# Nanobody design against dTDP-fucosamine acetyltransferase

The target was dTDP-fucosamine acetyltransferase, an enzyme that acetylates a nucleotide-linked amino sugar. The site spanned parts of two helices, neighbouring strands and the C-terminal tail.

Target sequence: MKSVIVRPFENSDLADAAAALVDVHATDGYPVEGVDEPETWLRSADVIAAWVGEVDGAVVGHVAIMRPHGEDAVSLWMQQSGDKEDQIAVLARLFVVKSARKHAVGERLMQAAMSYAEEHGLRLVLDVMTKDIAAMRLYERLGWREIGQAPHHYGSGQSIDAVCYVAPSS

Starting nanobody: QVQLQESGGGLVQAGGSLRLSCAASGSISSPAIYTWYRQAPGKQREWVATMQFNGRKNYASSVEGRFTLSRDNAKNTVYLQMNSLKPEDTAVYYCNLEEKRRNYWGQGTQVTVSS

Predicted structure:
């Protein structure tokens, strides 16, 4: 019997979440920046809150919401809504290992983050690469909507096509 | 179930005007936010203007001063008055209605501005 749990991230989860990230990179190439320093990639002073997904006690997924630092999705939403930057947070670092994707872990992670944002008066935005059709379908199923397109920048002047979304209002 | 219908598109010479309508049919049970986007062939979707529930209006810099939003609450309709049209305004214009936890899109209306 498989147990699926989504719960707040704890510091003790860092190593297991980093291992899951390495697995995701091996299967999907996410993150495009690479996984040379996976714990460093997951740890940031900008994280407001984060969650892990577990299947049978194993960490298989992660999501975070982050304070804005000039992301294109934030700028697009501020422009369109007139909201101030402190009313906005960025949903980021969503991943689920391939073997766990049949258990709706990604959807449950998104719902946890969305519930937190609602409780704290934050409007969530995100960007996603246009090649990630499954993620885009998930966001749209959860009521997110496209607000614009902007390249996702990485490395030394590298970029990839991305779409920006805003979470539904509450 | 809410359905949106855009109308008012067409062919117009540069410097001309058009008024687009976004009419919502069905039950709207909560405050609604209307947003106009546009997309030209081979280009990315572009935000044009937003009408907030409280009547606050925001415009993209490329259209500010030329485009004006208005609302008729009795008809559940938002209008986009487009003046001083330029060839670069040529696009399919889409209306989005955000109602609590739901987004609705219309089919789009073509605007073509000839020089």
């Amino acid at each position: 019997m498989k147990s699926v749990i989504v719960r707040p991230f704890e510091n003790s989860d860092l190593a297991d979440a980093a291992a899951a990230l390495v697995d995701v990179h091996a299967t999907d190439g996410y993150p495009v920046e690479g996984v040379d320093e996976p714990e460093t990639w997951l740890r940031s002073a900008d994280v407001i809150a984060a969650w892990v997904g577990e299947v049978d006690g194993a960490v298989v997924g992660h999501v975070a919401i982050m304070r804005p630092h000039g992301e294109d999705a934030v700028s697009l939403w501020m422009q369109q809504s007139g909201d101030k930057e402190d009313q906005i947070a960025v949903l980021a670092r969503l991943f689920v290992v391939k073997s766990a994707r049949k258990h709706a872990v990604g959807e449950r992670l998104m719902q946890a983050a969305m519930s937190y944002a609602e409780e704290h008066g934050l409007r969530l935005v995100l960007d996603v690469m246009t090649k990630d059709i499954a993620a885009m379908r998930l966001y749209e199923r959860l009521g997110w909507r496209e607000i614009g397109q902007a390249p996702h920048h990485y490395g030394s002047g590298q970029s990839i096509d991305a779409v920006c979304y805003v979470a539904p209002s509450s | 179930q809410v359905q949106l219908q855009e109308s008012g598109g067409g062919l117009v010479q540069a410097g001309g005007s058009l008024r687009l309508s976004c009419a919502a049919s069905g039950s709207i049970s909560s405050p609604a936010i209307y947003t106009w986007y546009r997309q030209a062939p081979g280009k990315q979707r572009e935000w044009v203007a937003t009408m907030q529930f409280n009547g606050r209006k925001n415009y993209a810099s490329s259209v500010e001063g030329r485009f004006t939003l208005s609302r008729d609450n009795a008809k559940n309709t938002v209008y986009l008055q487009m003046n001083s049209l330029k060839p670069e305004d040529t696009a399919v214009y889409y209306c989005n209605l955000e109602e609590k936890r739901r987004n609705y899109w219309g089919q789009g209306t073509q605007v073509t501005v000839s020089s």

All structures and binding effects came from computation, not experiment. Numbering is sequential along each chain and follows no antibody scheme.

Initially, the binder's CDR2 and framework Trp47 met target residues Gln79 to Ser81, while CDR3 reached Glu118, Arg123, Arg145 and the tail. Framework Tyr37 hydrogen-bonded to target Gln80 and Arg145, and framework Gln44 to target Gln149.

Trial 1. N96Y and N103W replaced two CDR3 asparagines resting against target Arg145; Asn103 also hydrogen-bonded to that arginine and the Gly143 backbone. All told, the variant was predicted to bind far more weakly than the start. It had no reliable pose, perhaps because two large rings crowded Arg145.

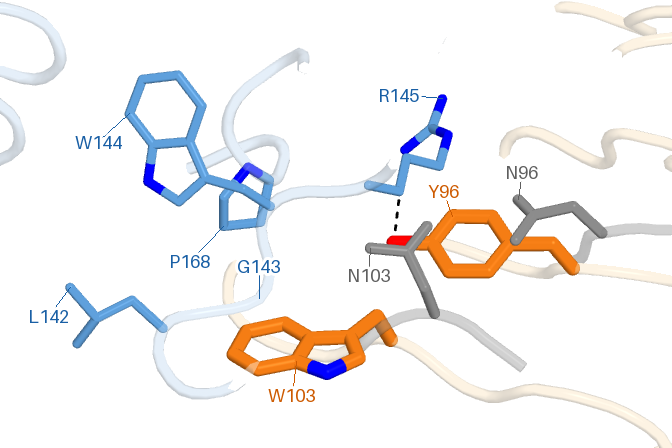
N103W and N96Y near target Gly143, Trp144 and Arg145, with old side chains gray, new ones orange and target residues blue. Dashes in these pictures mark polar contacts in a single prediction; the text goes by what most predictions agree on, which may be fewer bonds.

Trial 2. N54D changed a CDR2 residue without steady contacts, and N103F replaced the asparagine bonded to target Gly143 and Arg145. This variant was predicted to bind better and became the running best. Asp54 stayed free, while Phe103 lay against target Trp144, Arg145, Val166, Ala167 and Pro168. Covering that patch probably outweighed losing the hydrogen bonds and binder Glu98's salt bridge to Arg145, although neither change was tested alone.

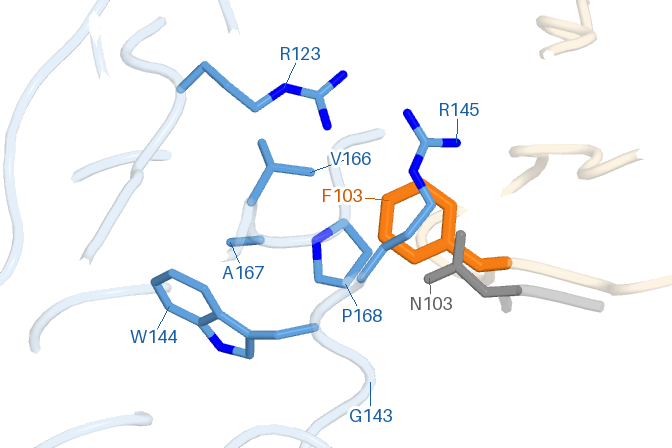
N103F beside target Trp144, Arg145, Val166, Ala167 and Pro168.

Trial 3. R56G removed a CDR2 side chain that grazed target Ser81 and Gly82, and F103N took the ring off the Trp144 patch. Together they were a predicted setback for binding. Asn103 regained its hydrogen bonds but covered less surface, suggesting that packing mattered more here; Gly56, now out of contact, may also have contributed.

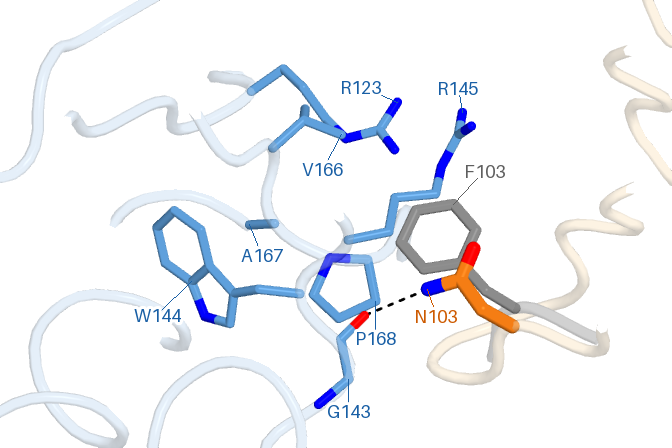
F103N beside target Gly143, Trp144, Arg145 and Pro168.

Trial 4. E98I replaced the CDR3 glutamate that paired with target Arg123 and hydrogen-bonded to the Ser169 backbone, while F103Y added a hydroxyl at the Trp144 patch. The variant showed greatly reduced predicted binding and could not be placed confidently. Isoleucine can make neither polar contact, a plausible cause, though tyrosine may have shared the blame.

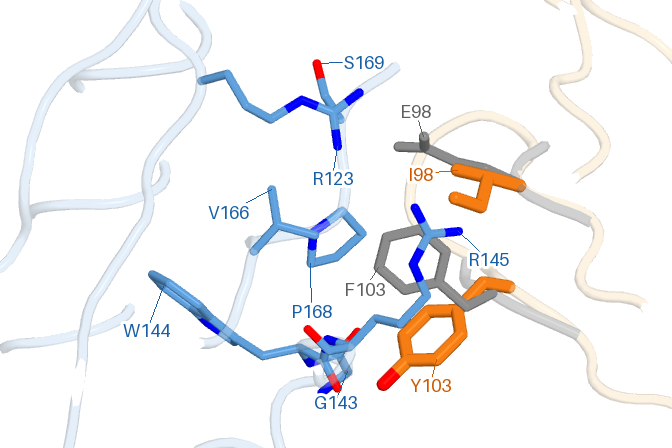
F103Y and E98I laid onto the earlier design's pose, near target Arg123, Arg145 and Ser169.

Trial 5. R56I, R101K and F103L altered a light contact with target Ser81 and Gly82, a CDR3 salt bridge to Glu118, and the ring on the Trp144 patch. Overall, modelled binding was far weaker, with no dependable pose. The smaller residues at 101 and 103 may have filled the site poorly.

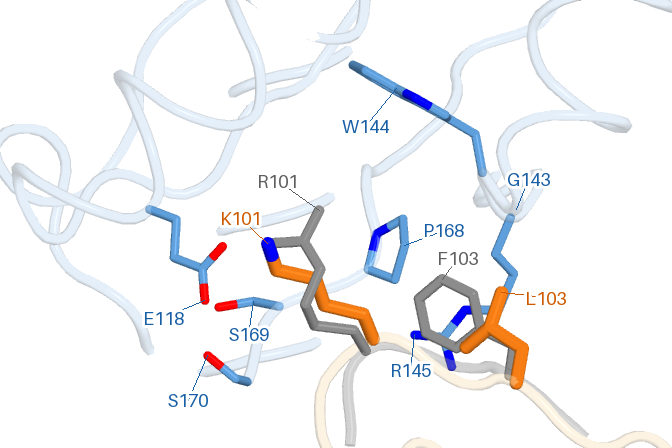
F103L and R101K laid onto the earlier design's pose, near target Glu118, Arg145 and Ser169.

Trial 6. P31N and Y34W changed two CDR1 residues, neither in steady contact with the target. The prediction was better binding, and both were carried into the running best. The new residues also lacked steady contacts, so the interface offered no explanation.

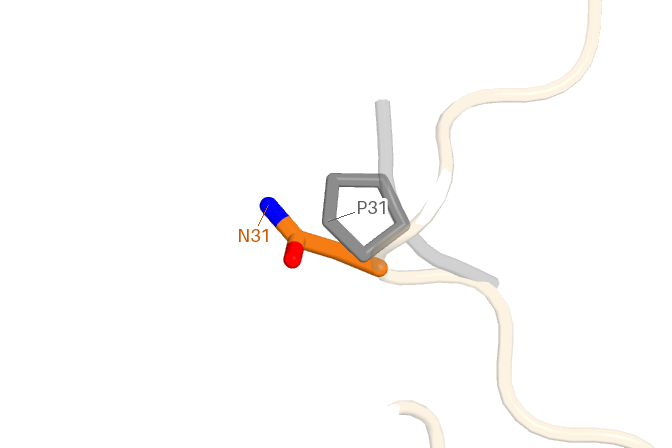
P31N, with no target residue close enough to draw.

Trial 7. N31S in CDR1 and F53P in CDR2 changed non-contacting residues, while R102E reversed a CDR3 charge that brushed target Pro168. In this binder, they were a large setback for computed binding. None of the new residues held a target contact, and the cause remained unclear.

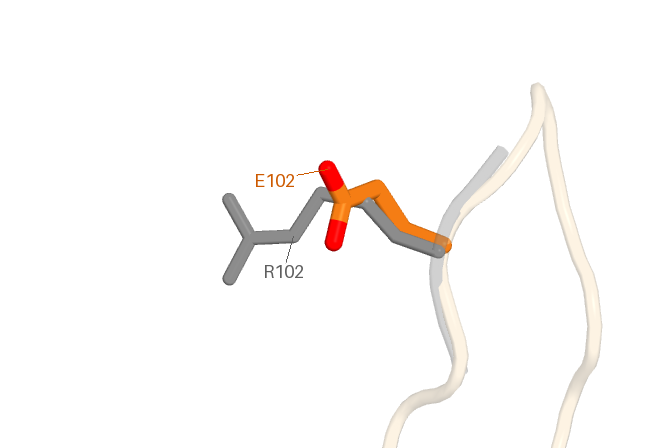
R102E, with no target residue near enough to show.

Trial 8. T50V replaced a CDR2 threonine hydrogen-bonded to the target's Gln80 backbone, and R56F replaced the arginine skimming Ser81 and Gly82. The variant showed sharply reduced predicted binding and no trustworthy pose. Valine resembles threonine in shape but lacks its hydroxyl, so the lost bond was a likely contributor.

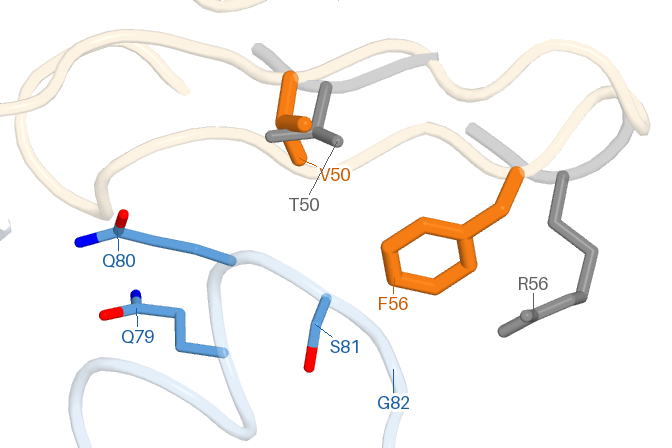
R56F and T50V beside target Gln79, Gln80, Ser81 and Gly82.

Trial 9. N31S and F53P, both at non-contacting positions, came with R102S, at the arginine bordering target Pro168. On balance, the variant was predicted to bind more weakly. Ser102 kept the faint contact, leaving the loss unexplained. Only position 102 differed from trial 7, so serine was apparently better tolerated there than glutamate.

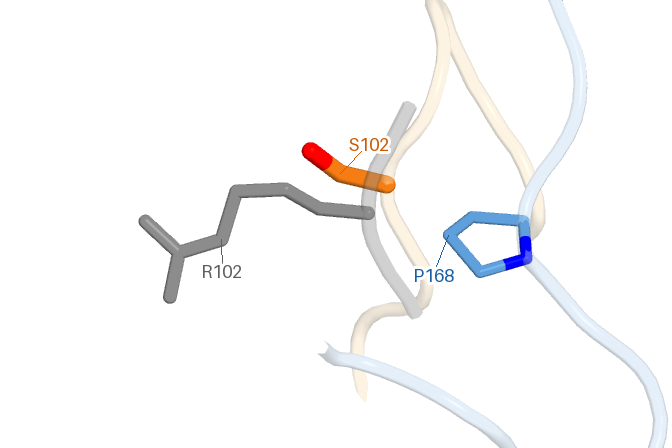
R102S beside target Pro168.

Trial 10. N31S and K100G changed CDR1 and CDR3 residues that had no steady contacts in the running best. Expected binding came out about the same, and neither was kept. Ser31 and Gly100 also stayed free, suggesting that the lysine side chain contributed little.

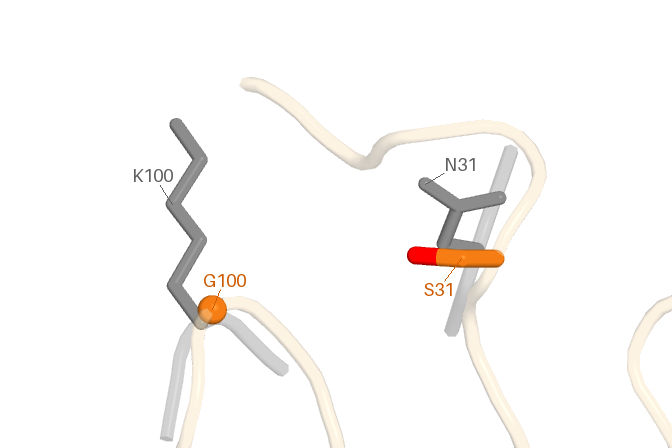
K100G and N31S, with no target residue close enough to draw.

Trial 11. R56V shortened the side chain near target Ser81 and Gly82, and F103H put a smaller, polar ring at the Trp144 patch. The pair set predicted binding back. Val56 made no steady contact. His103 hydrogen-bonded to the target's Gly143 backbone and touched Arg145 but left the rest of the patch, again suggesting that a hydrogen bond could not replace broad packing.

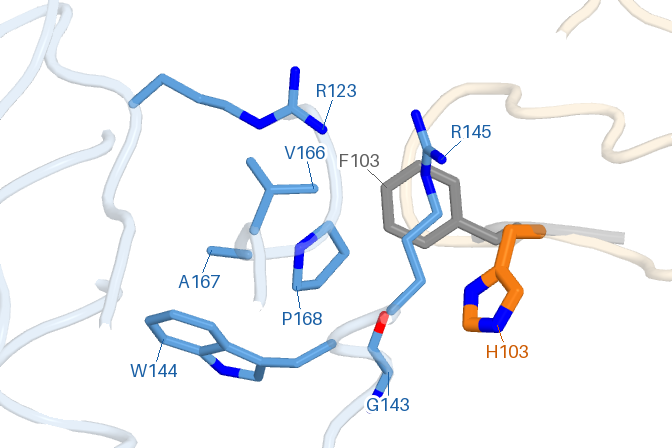
F103H beside target Gly143, Trp144, Arg145 and Pro168.

Trial 12. T50I removed the hydroxyl bonded to the target's Gln80 backbone, and N58D put a charge on a CDR2 residue loosely touching Gln79 to Gly82. The variant showed much poorer computed binding, and its pose was uncertain. Neither a hydrocarbon nor a carboxylate can donate a hydrogen bond to backbone carbonyls, which may explain the loss.

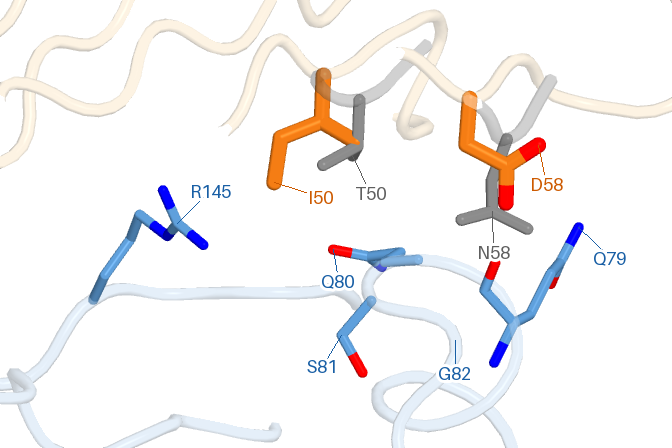
N58D and T50I near target Gln79, Gln80, Ser81 and Gly82.

Trial 13. F53P and E99Q changed non-contacting residues in CDR2 and CDR3, while R101W replaced the arginine that paired with target Glu118 and lay along Ser169 and Ser170. All told, the variant was predicted to bind more strongly, and it became the running best. Trp101 rested against all three residues and kept the backbone-to-backbone hydrogen bond with Ser169. Gln99 grazed that serine, and Pro53 stayed free. The broad indole ring may have more than repaid the lost salt bridge, but its effect was not isolated.

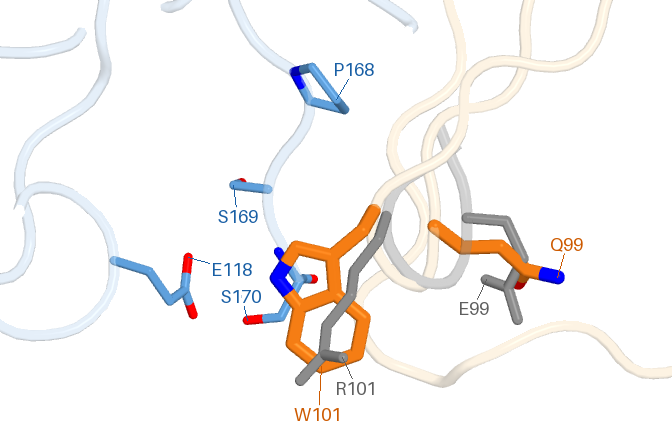
R101W and E99Q beside target Glu118, Pro168, Ser169 and Ser170.

Trial 14. T50V removed the hydroxyl bonded to target Gln80, and E98G removed the carboxylate holding Arg123 and the Ser169 backbone. Here the prediction was far worse binding, with no settled pose. Losing polar anchors on both sides of the site was the probable cause.

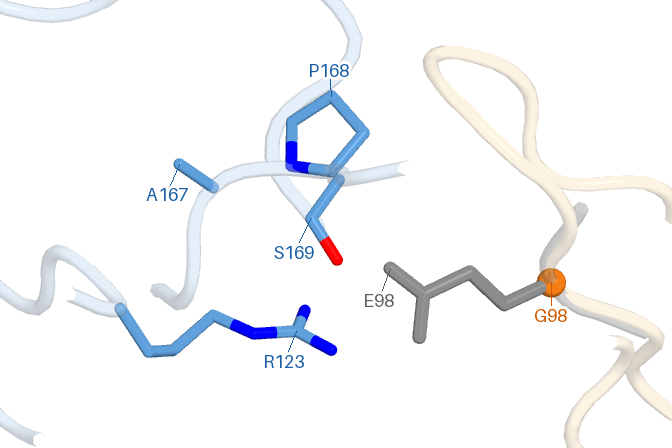
E98G laid onto the earlier design's pose, near target Arg123 and Ser169.

Trial 15. R56H replaced the arginine brushing target Ser81, and F103Y extended the ring on the Trp144 patch. Together they were a major setback for modelled binding, leaving no reliable pose. Both Tyr103 variants fared badly, hinting that the patch accommodated a hydroxyl poorly, though each carried another change.

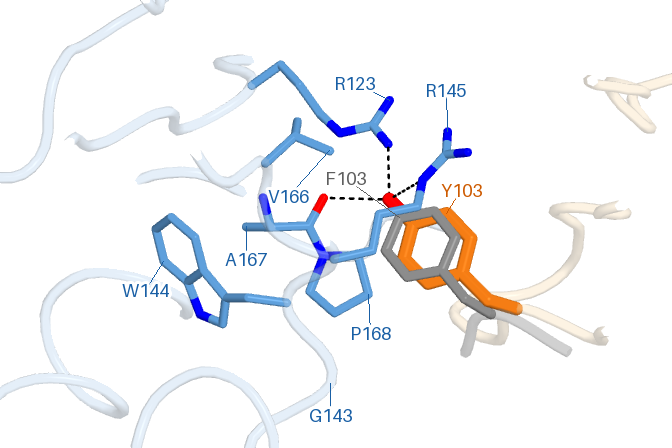
F103Y beside target Arg123, Trp144, Arg145 and Val166.

Trial 16. E98S shortened the partner of target Arg123 and Ser169, and W101T removed the ring lying on Glu118 and the tail. The variant showed greatly reduced predicted binding and could not be positioned with confidence. The short side chains probably supplied neither the salt bridge nor the packing.

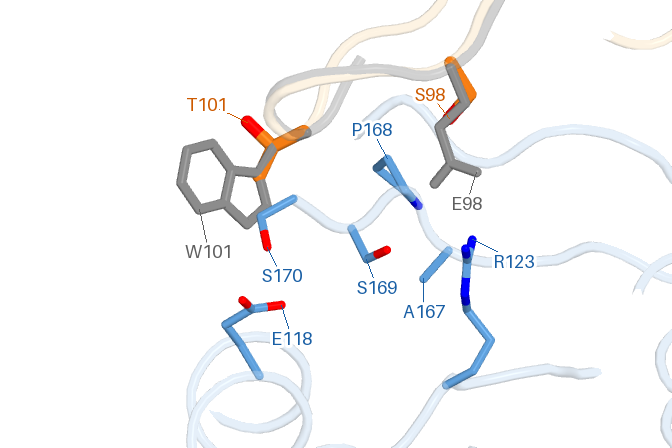
W101T and E98S laid onto the earlier design's pose, near target Glu118, Arg123 and Ser169.

Trial 17. W101R and F103L replaced the rings covering target Glu118 and the tail, and the Trp144 patch, respectively. Overall, the variant was predicted to bind far more weakly, with no dependable pose. Arg101 had been compatible with earlier designs, so suspicion fell more on leucine, which also featured in trial 5.

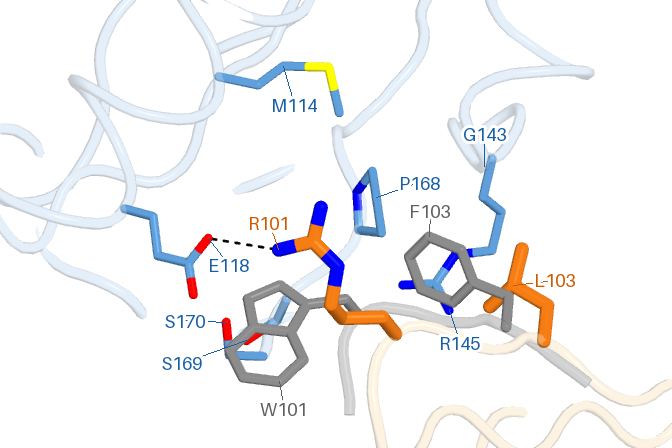
W101R and F103L near target Glu118, Arg145, Pro168 and Ser169.

Trial 18. N96L replaced an asparagine hydrogen-bonded to target Arg145, and F103D put an acid in place of the ring on the Trp144 patch. The result was worse predicted binding. Leu96 still touched Arg145 without the hydrogen bond, and binder Asp103 and Glu98 both formed salt bridges to it. These apparently did not make up for the lost packing and hydrogen bonds, including those from binder Tyr37 to target Gln80 and from Glu98 to Ser169.

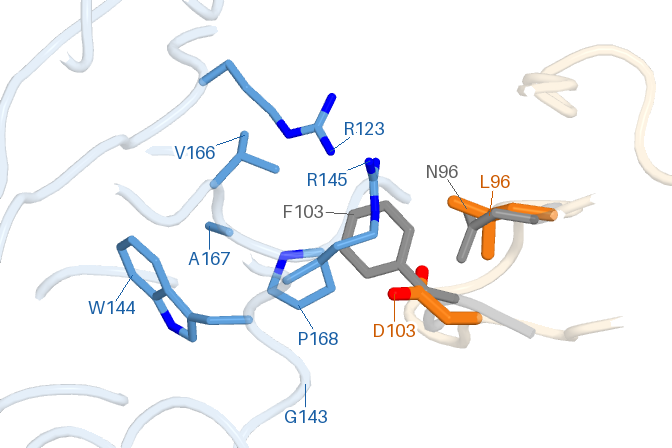
F103D and N96L beside target Arg123, Trp144 and Arg145.

The best design came from trial 13 and carried P31N, Y34W, F53P, N54D, E99Q, R101W and N103F. It was predicted to bind far better than the start, with moderate confidence in its modelled interface.

Final sequence: QVQLQESGGGLVQAGGSLRLSCAASGSISSNAIWTWYRQAPGKQREWVATMQPDGRKNYASSVEGRFTLSRDNAKNTVYLQMNSLKPEDTAVYYCNLEQKWRFYWGQGTQVTVSS

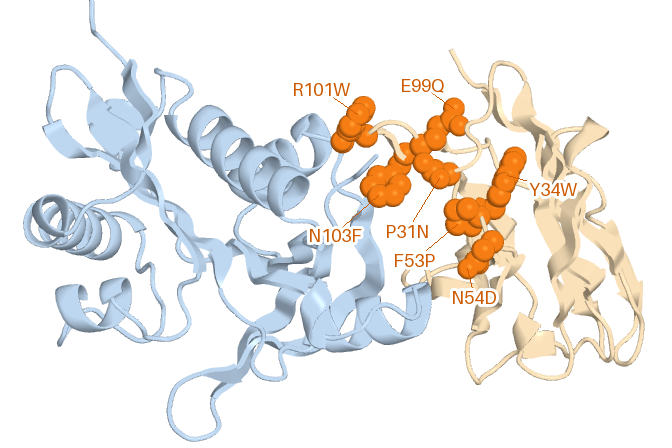
The whole final complex, with the target pale blue, the binder pale orange and side chains that differ from the start as orange spheres.

The predictions favored a binder with two aromatic side chains in CDR3: phenylalanine at 103, covering target Trp144, Arg145 and Val166 to Pro168, and tryptophan at 101, against Glu118 and the tail. They also favored keeping binder Glu98 opposite target Arg123 and Ser169, and binder Thr50 at the Gln80 backbone. Binder Tyr37, Asn96 and Trp105 surrounded target Arg145, while binder Gln44, Trp47 and Gln52, never varied, completed the interface.

Every variant that gave up Thr50, Glu98 or Phe103 had weaker predicted binding, even when position 103 gained a hydrogen bond or salt bridge, and glutamate at 102 was also disfavored. Variants replacing Arg56 all lost ground too, but each also altered Thr50 or Phe103. Because changes always came in groups, most of these single-position preferences remain inferences.